Interviewer: The target is the phosphocarrier protein HPr from Cytobacillus praedii: MVEKDYRVIDSAGIHARPASLLVQVANQYNCDLDIMFNNRKANLKSIIGVMSLSIPLNSVIKISATGSDEKEAINALSDVILQQELGV

The starting antibody Fv, with its heavy (H:) and light (L:) chains each numbered sequentially, is: VH: EVQLVESGGDLVKPGGSLKLSCAASGFTFSDFIMSWVRQTPDKRLEWVATILPDPSQKYYPDTVKGRFTISRDNAKNTLYLQMSSLKSEDTAMYYCTRLPDGTESEEDNGWYWGQGTSVTVSS VL: NIMMTQSPSSLAVSAGEKVTMNCKSSQSFLLGNNNKNDFAWYQQKPGQSPKLLIYWASTRASGVPDRFTGSGSGTDFTLTISSVQTEDLAVYYCHQVLSLDQDTFGGGTKLEIK

Predicted structure:
């Protein structure tokens, strides 16, 4: 299992567009991927799950990956988060 | 148990307006994404509108954008659909739905439908 | 605009027979082929509202008999009923949510029992 924390810096939080990008990348990997906010956990491969978390600006989120491609998945998600200026 | 009860369906003339309501119970209403889905007379299902727990976040298909407004009152556990500039193509059974929240809980991870309320737009 | 195409549009079988129906998305959801998590199957019996059968493409909802099996990913999904019962007379719909503004139902498959 690999985990990484981010602080959300997008002014609208994790809204529909950034959520769609994360879900899109997550669906390319076989491992289990979860996103956690405020003690709630959602499947990072589900747009409905991610949007249900209602993640605002300045939130601390945790992304966890468990499976054969867990390192690749975390790296790809980190690249999206940084390149799209979603979090740090 | 999750319950969704729609009301407000009626017969209206083209160009008219109508407001639908959906009373929700059996779950924490303010935590869930809610949606309206309609079933036309040919039995096709069409998504109509979605509203997030943050009520300012709303989504519509192009077919109803600008004519329909989804809203919610979290204090009253009620979902609404304000319809205007109604067309004959809007004739359908309108269902209130609660989307799953993506958790592993069976109770919270179901997609629930009400019984529907009938809207007929006819001259 | 995303289209969900179900096939066949209708079929009639005898009780005890195996039924397979398909749902195909007109667009790939994402670059990957594993996007099945917001894909669902619904059953609508005459005079009733739709009822969830399968979510996440292959997980049976509570109370759904094990004769119902969902499979597939990406653009191609299948619902199988291993031994049809008379109470399975219904229209079956597939449903996929790519994003909150891309929420699409299939046209339905009507199952009749001879």
């Amino acid at each position: 299992m690999v985990e990484k924390d981010y602080r959300v810096i997008d002014s609208a939080g994790i809204h529909a567009r950034p959520a769609s990008l994360l879900v899109q990348v997550a669906n390319q990997y076989n491992c289990d991927l979860d996103i956690m906010f405020n003690n709630r956990k959602a499947n990072l491969k589900s747009i409905i799950g991610v949007m249900s978390l209602s993640i605002p600006l300045n939130s601390v989120i945790k992304i966890s990956a468990t499976g054969s491609d867990e390192k690749e998945a975390i790296n790809a998600l980190s690249d999206v988060i940084l390149q799209q200026e979603l979090g740090v | 148990e999750v319950q969704l009860v729609e009301s407000g369906g009626d017969l209206v003339k083209p160009g008219g307006s109508l407001k639908l309501s959906c009373a929700a119970s059996g779950f924490t209403f303010s935590d869930f994404i809610m949606s309206w889905v309609r079933q036309t007379p040919d039995k096709r299902l069409e998504w109509v509108a979605t509203i997030l727990p943050d009520p300012s976040q709303k989504y519509y298909p192009d077919t109803v954008k600008g004519r329909f407004t989804i809203s919610r009152d979290n204090a009253k556990n009620t979902l609404y659909l304000q319809m205007s500039s109604l067309k004959s193509e809007d004739t359908a059974m309108y269902y209130c739905t609660r989307l799953p929240d993506g958790t592993e809980s069976e109770e919270d991870n179901g997609w629930y439908w009400g019984q529907g309320t009938s809207v007929t737009v006819s001259s | 605009n995303i289209m969900m195409t179900q096939s066949p549009s209708s079929l009639a079988v005898s009780a005890g027979e195996k039924v397979t129906m398909n749902c195909k998305s007109s667009q790939s959801f994402l670059l990957g082929n594993n996007n099945k998590n917001d894909f669902a199957w619904y059953q609508q019996k005459p005079g009733q509202s739709p009822k969830l059968l399968i979510y996440w493409a292959s997980t049976r909802a509570s109370g759904v008999p094990d004769r119902f099996t969902g499979s597939g990913s990406g653009t191609d999904f299948t619902l199988t009923i291993s031994s049809v019962q008379t109470e399975d007379l219904a229209v079956y719909y597939c449903h996929q949510v790519l994003s909150l503004d891309q929420d699409t139902f299939g046209g339905g498959t009507k199952l009749e029992i001879k």

Designer: All structures and binding changes here are computed predictions, unconfirmed by measurement.

Interviewer: The first candidate carries H:D101I and H:G102S in CDR-H3. H:Asp101 forms a salt bridge with HPr's Arg40, while H:Gly102 grazes its Ala42, Asn43 and Gly49. Does this raise, lower or preserve binding?

Designer: It raises predicted binding and becomes the baseline. H:Ile101 packs against HPr's Ser52, and H:Ser102 brushes several target residues, including Ser46. H:Leu52 gains contact with HPr's Met51, while L:Asp38 loses a hydrogen bond to the target's Ile48 backbone. Packing may be worth more here than the salt bridge, though neither mutation can be credited alone.

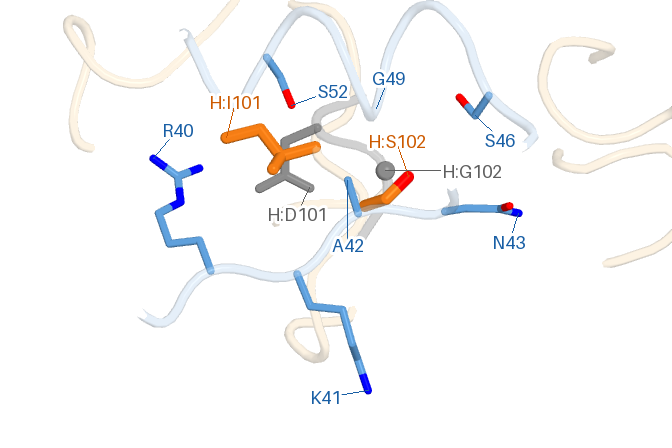
H:D101I and H:G102S near HPr's Arg40, Asn43, Ser46 and Ser52, with old side chains gray, new ones orange and target residues blue. The close-ups each come from a single predicted structure, whose polar contacts are dashed; the text follows the consensus of the predictions, so the two can differ.

Interviewer: Next are H:L52A in CDR-H2 and L:N37A in CDR-L1. H:Leu52 rests on HPr's Met51, and L:Asn37 hydrogen-bonds to its Asn43 and packs against Lys45 and Ser46. Verdict?

Designer: Predicted beneficial, so both carry forward. H:Ala52 makes no lasting contact, and L:Ala37 keeps only the packing. However, H:Pro53 now meets HPr's Ser52, and L:Asp38 recovers its lost bond. Smaller side chains may let their neighbors settle closer.

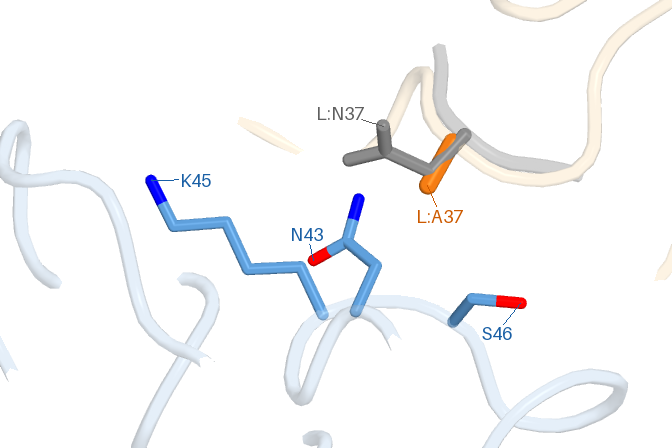
L:N37A beside HPr's Asn43, Lys45 and Ser46.

Interviewer: Evaluate the effect of L:D38G and L:S99T on affinity. L:Asp38, in CDR-L1, hydrogen-bonds to HPr's Ser46 and the backbone of Ile47 and Ile48, and packs against Ser46 and Ile48. L:Ser99, in CDR-L3, skims the target's Ser20 and Ile47.

Designer: Predicted affinity drops sharply, with no reliable binding arrangement, so the baseline stays. A carboxylate suits the exposed backbone NH groups at the start of a helix, and losing it is the likelier cause.

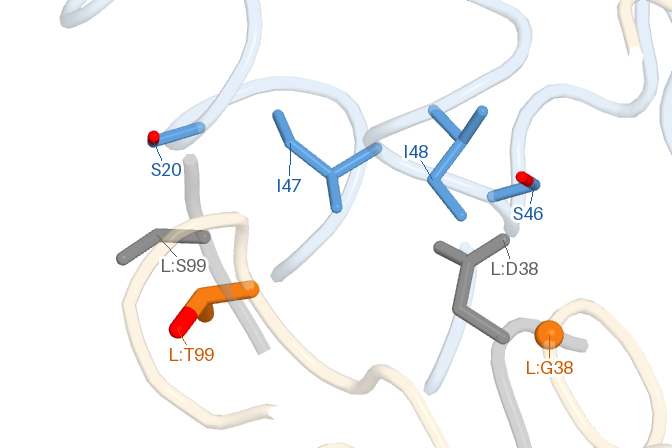
L:D38G and L:S99T with HPr's Ser20, Ser46, Ile47 and Ile48.

Interviewer: Now H:S102G and L:L31Q. H:Ser102 currently hydrogen-bonds to HPr's Ser46 and, backbone to backbone, to Asn43. L:Leu31, in CDR-L1, has no regular contact. Is binding raised, lowered or preserved?

Designer: Roughly preserved in the prediction, leaving the baseline unchanged. H:Gly102 keeps the backbone bond, L:Gln31 finds no steady partner, and H:Tyr59 leaves HPr's Ala16. The serine's hydroxyl appears dispensable.

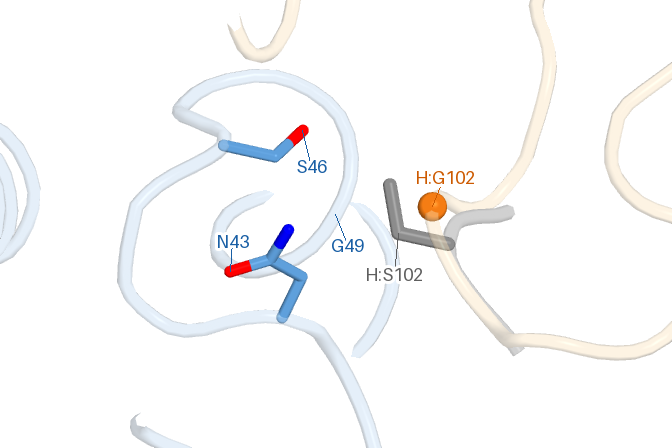
H:S102G near HPr's Asn43, Ser46 and Gly49.

Interviewer: What is the verdict on L:L30R with L:D38I? L:Leu30, in CDR-L1, grazes HPr's Gln24, and L:Asp38 holds the target's Ser46 to Ile48 stretch.

Designer: Strongly detrimental by prediction, and no credible complex emerges. The pair is dropped. Isoleucine offers packing but cannot accept hydrogen bonds, which probably matters more than the peripheral arginine.

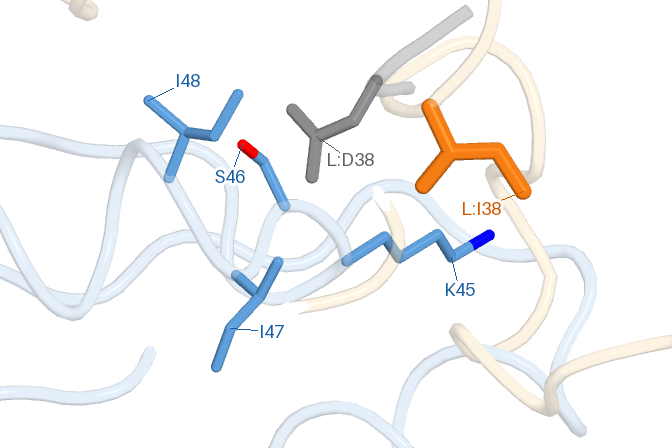
L:D38I overlaid on the baseline pose, with HPr's Lys45 through Ile48.

Interviewer: How do H:D31N and L:D38V affect affinity? H:Asp31, in CDR-H1, lightly touches HPr's Arg40 and Ser52, and L:Asp38 has the same bonds as before.

Designer: Expected affinity falls steeply, again without a dependable pose, and the baseline holds. Valine is close to aspartate in size, which suggests that filling the space is not enough.

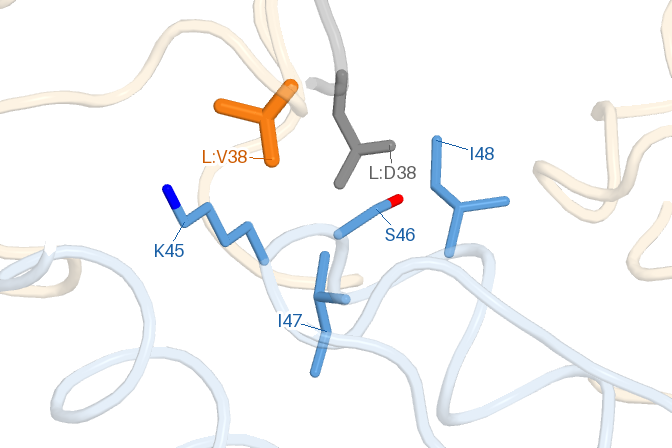
L:D38V beside HPr's Lys45 through Ile48.

Interviewer: Take L:N33D and L:D38W. L:Asn33, in CDR-L1, brushes HPr's Asn27, while L:Asp38 grips its Ser46, Ile47 and Ile48. Does binding rise, fall or hold?

Designer: It falls a long way in the prediction, so neither is kept. The antibody binds in a different pose, with L:Trp38 packing against HPr's Gln24 and Ile47 and making a backbone hydrogen bond to Gln24. L:Asp33 grazes the target's Gln28. These contacts apparently cannot replace the aspartate's network.

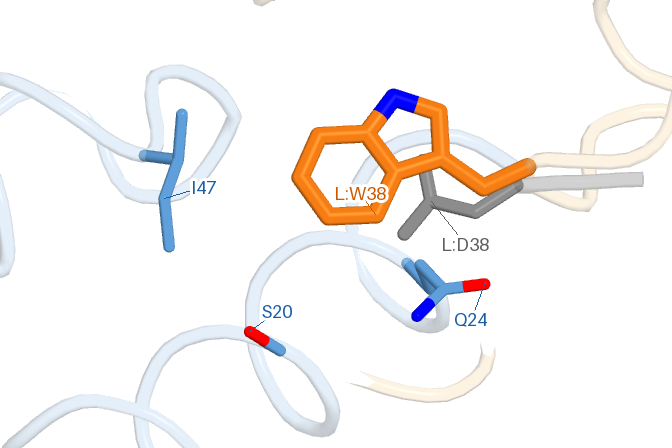
L:D38W near HPr's Ser20, Gln24 and Ile47, with the baseline antibody overlaid on the candidate's pose.

Interviewer: Your verdict on H:P100I and L:V97P? H:Pro100, in CDR-H3, just reaches HPr's Ile48, and L:Val97, in CDR-L3, packs against it.

Designer: Predicted to be very detrimental, with no trustworthy pose. The baseline stands. Proline restricts the backbone, so removing one and adding another could reshape both loops around that isoleucine.

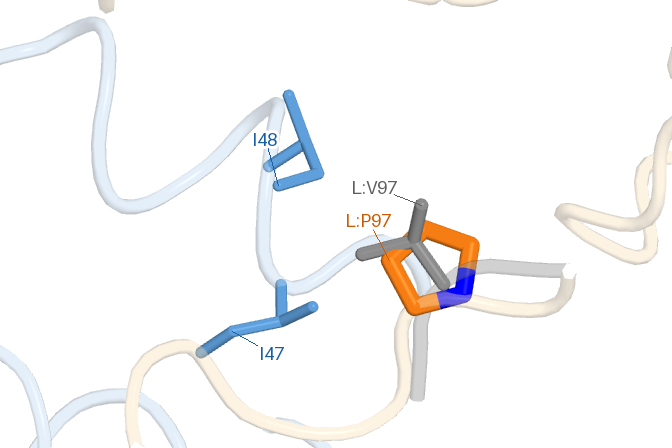
L:V97P beside HPr's Ile47 and Ile48.

Interviewer: Assess affinity with H:L99R and L:L31R. H:Leu99, in CDR-H3, packs against HPr's Ile48, and L:Leu31 has no stable contact.

Designer: Computed affinity decreases greatly, and both are discarded. H:Arg99 still reaches HPr's Ile48 and L:Arg31 skims its Gln28, but H:Trp111 loses Ile48 and L:Asn34 loses a hydrogen bond to the target's Tyr29 backbone. A long, charged side chain plausibly disrupts the hydrophobic cluster.

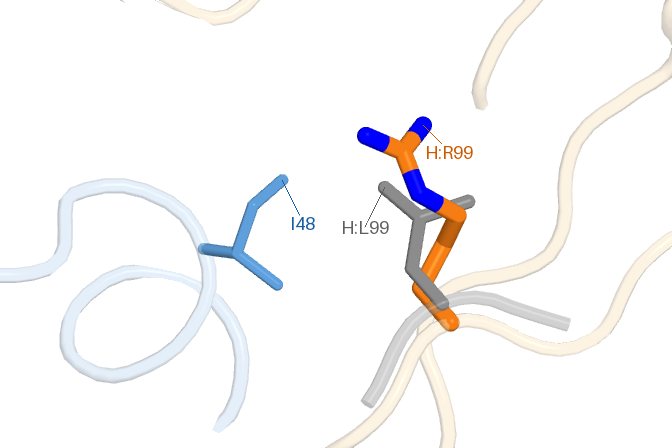
H:L99R next to HPr's Ile48.

Interviewer: Do L:L31Q and L:A37V raise, lower or preserve binding? L:Leu31 is still free of the target, and L:Ala37 lies against HPr's Lys45 and Ser46.

Designer: They lower predicted binding, so the baseline remains. L:Val37 loses that packing, and L:Gln31 grazes HPr's Asn27. L:Leu30 gains packing on Asn27 and L:Lys36 a backbone hydrogen bond to the target's Asn43, while L:Asn34 loses its Tyr29 bond. Since L:L31Q appeared in a neutral pair earlier, I suspect the branched valine displaces the loop.

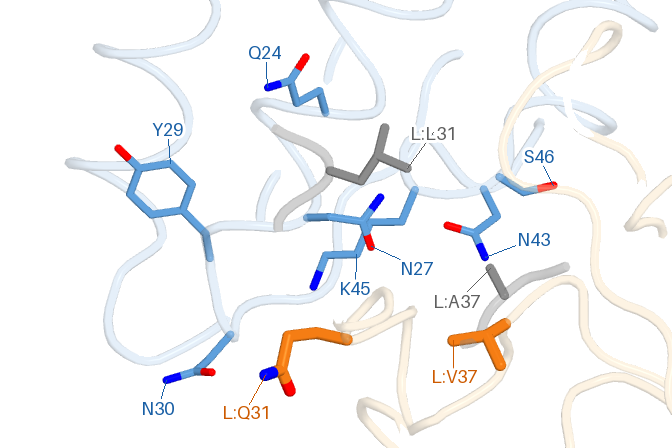
L:A37V and L:L31Q with HPr's Asn27, Asn43, Lys45 and Ser46.

Interviewer: And the verdict on H:P53L with L:G32T? H:Pro53, in CDR-H2, packs against HPr's Ser52, and L:Gly32, in CDR-L1, brushes its Asn27 and Gln28.

Designer: About neutral by prediction, and not adopted. H:Leu53 keeps the packing and L:Thr32 still grazes HPr's Asn27, though H:Ile33 loses the target's Ile48 and Ser52. Both positions seem to tolerate modest changes.

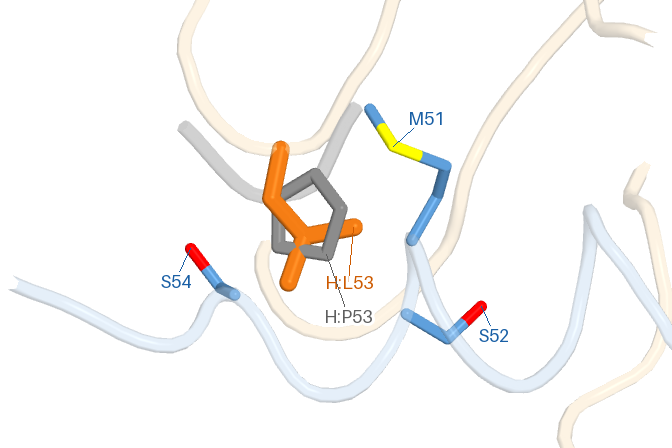
H:P53L near HPr's Met51, Ser52 and Ser54.

Interviewer: Evaluate H:P100E with L:L100F. H:Pro100 makes slight contact with HPr's Ile48, and L:Leu100, in CDR-L3, packs against its Met51.

Designer: Modelled affinity decreases sharply, so the baseline is retained. Yet L:Phe100 packs against both Ile47 and Met51 of HPr, H:Glu100 still grazes its Ile48, and H:Glu104 gains packing on its Lys41. The contacts do not explain the loss. A charge beside a hydrophobic patch, a missing proline or a bulky ring could each be responsible.

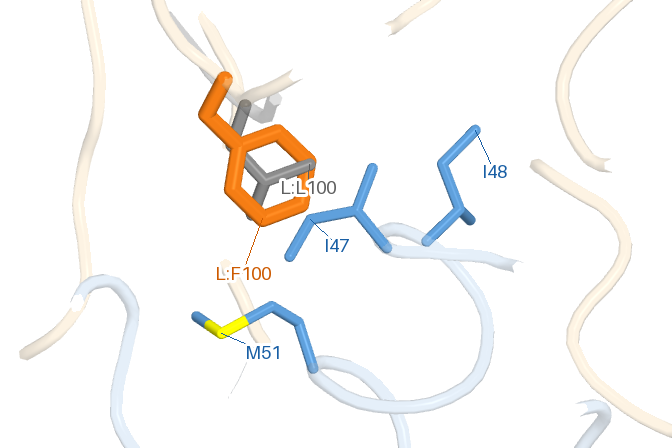
L:L100F with HPr's Ile47, Ile48 and Met51.

Interviewer: What about L:D38Y and L:V97L? L:Asp38 bonds to HPr's Ser46 and the following backbone, and L:Val97 leans on its Ile48. Raised, lowered or preserved?

Designer: Predicted binding is much lower, with no convincing complex, and neither carries forward. Both larger residues may crowd the site. Each replacement of L:Asp38 so far has a partner mutation, but their shared outcome strongly implicates the lost aspartate.

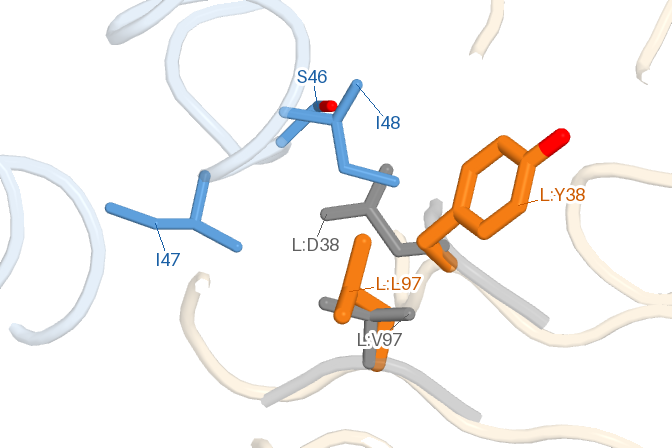
L:D38Y and L:V97L overlaid on the baseline pose, with HPr's Ser46, Ile47 and Ile48.

Interviewer: Verdict on H:P53Y and H:S102L? H:Pro53 rests on HPr's Ser52, and H:Ser102 bonds to its Asn43 and Ser46.

Designer: Predicted detrimental, so the baseline stays. H:Tyr53 packs against HPr's Met51. H:Leu102 trades both bonds for packing on the target's Ile48 and a backbone bond to Ser52. H:Thr103 and H:Glu104 gain contacts, while H:Ile33 loses HPr's Ile48 and Ser52. Since glycine seems tolerated at H:102, leucine's bulk may be shifting the loop, although the tyrosine could contribute.

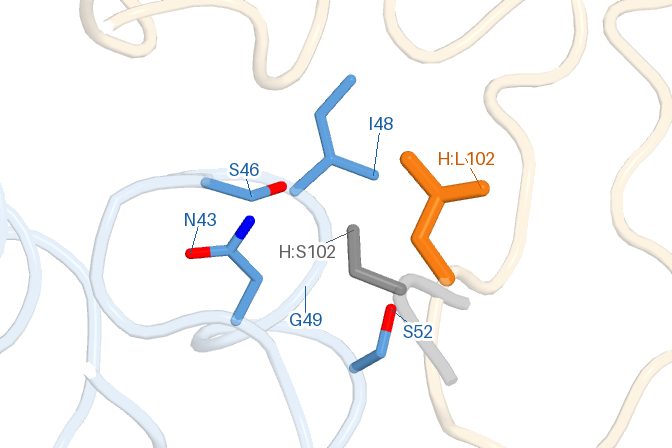
H:S102L among HPr's Asn43, Ser46, Ile48 and Ser52.

Interviewer: Evaluate the effect of H:E104K and L:L100M. H:Glu104, in CDR-H3, forms a salt bridge with HPr's Lys41, and L:Leu100 packs against its Met51.

Designer: Predicted affinity increases, making this the new baseline. H:Lys104 has no persistent contact, but L:Met100 reaches HPr's Ala16, Ile47 and Met51. L:Asn34 gains packing on the target's Asn27, while H:Pro53 leaves its Ser52. Flexible methionine may fit this hydrophobic patch better, though the two effects cannot be separated.

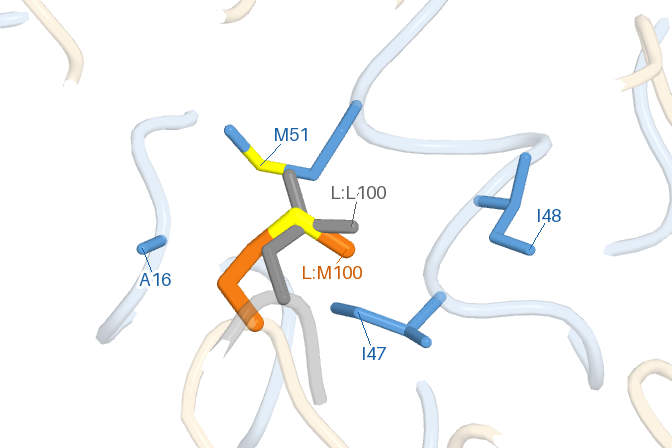
L:L100M with HPr's Ala16, Ile47, Ile48 and Met51.

Interviewer: Which design is best overall?

Designer: That last one, combining H:L52A, H:D101I, H:G102S, H:E104K, L:N37A and L:L100M. Its predicted binding is far better than the starting antibody's, with moderate confidence in the interface.

Its sequence is: VH: EVQLVESGGDLVKPGGSLKLSCAASGFTFSDFIMSWVRQTPDKRLEWVATIAPDPSQKYYPDTVKGRFTISRDNAKNTLYLQMSSLKSEDTAMYYCTRLPISTKSEEDNGWYWGQGTSVTVSS VL: NIMMTQSPSSLAVSAGEKVTMNCKSSQSFLLGNNNKADFAWYQQKPGQSPKLLIYWASTRASGVPDRFTGSGSGTDFTLTISSVQTEDLAVYYCHQVLSMDQDTFGGGTKLEIK

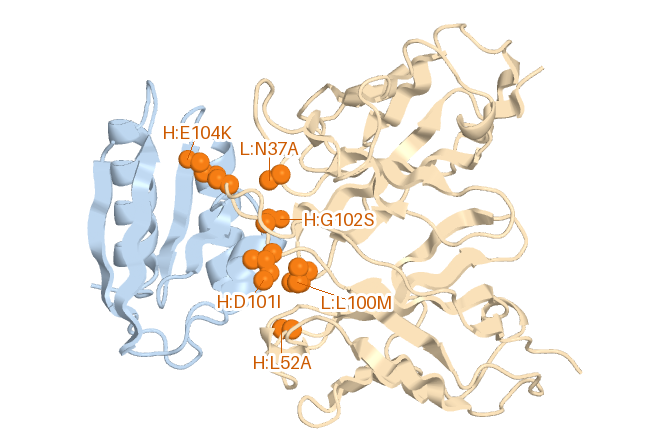
The final complex, with HPr pale blue, the antibody pale orange and side chains that differ from the start as orange spheres.

Interviewer: What does this target want from a binder?

Designer: The predictions favor an aspartate at L:38, bonding to HPr's Ser46 and the backbone of Ile47 and Ile48. They favor a hydrophobic surround for that Ile48, built from H:Ile33, H:Leu99, H:Pro100, H:Trp111 and L:Val97, and a flexible nonpolar residue at L:100 covering the target's Ala16, Ile47 and Met51. Small side chains suit L:37 and H:102, near HPr's Ser46. At the edge, L:Asn34 and L:Asn35 hydrogen-bond to its Asn27, while salt bridges to its Arg40 and Lys41 appear expendable. The predictions argue against replacing L:Asp38, putting charge or backbone changes around HPr's Ile48, and adding bulk where the loops already fit closely.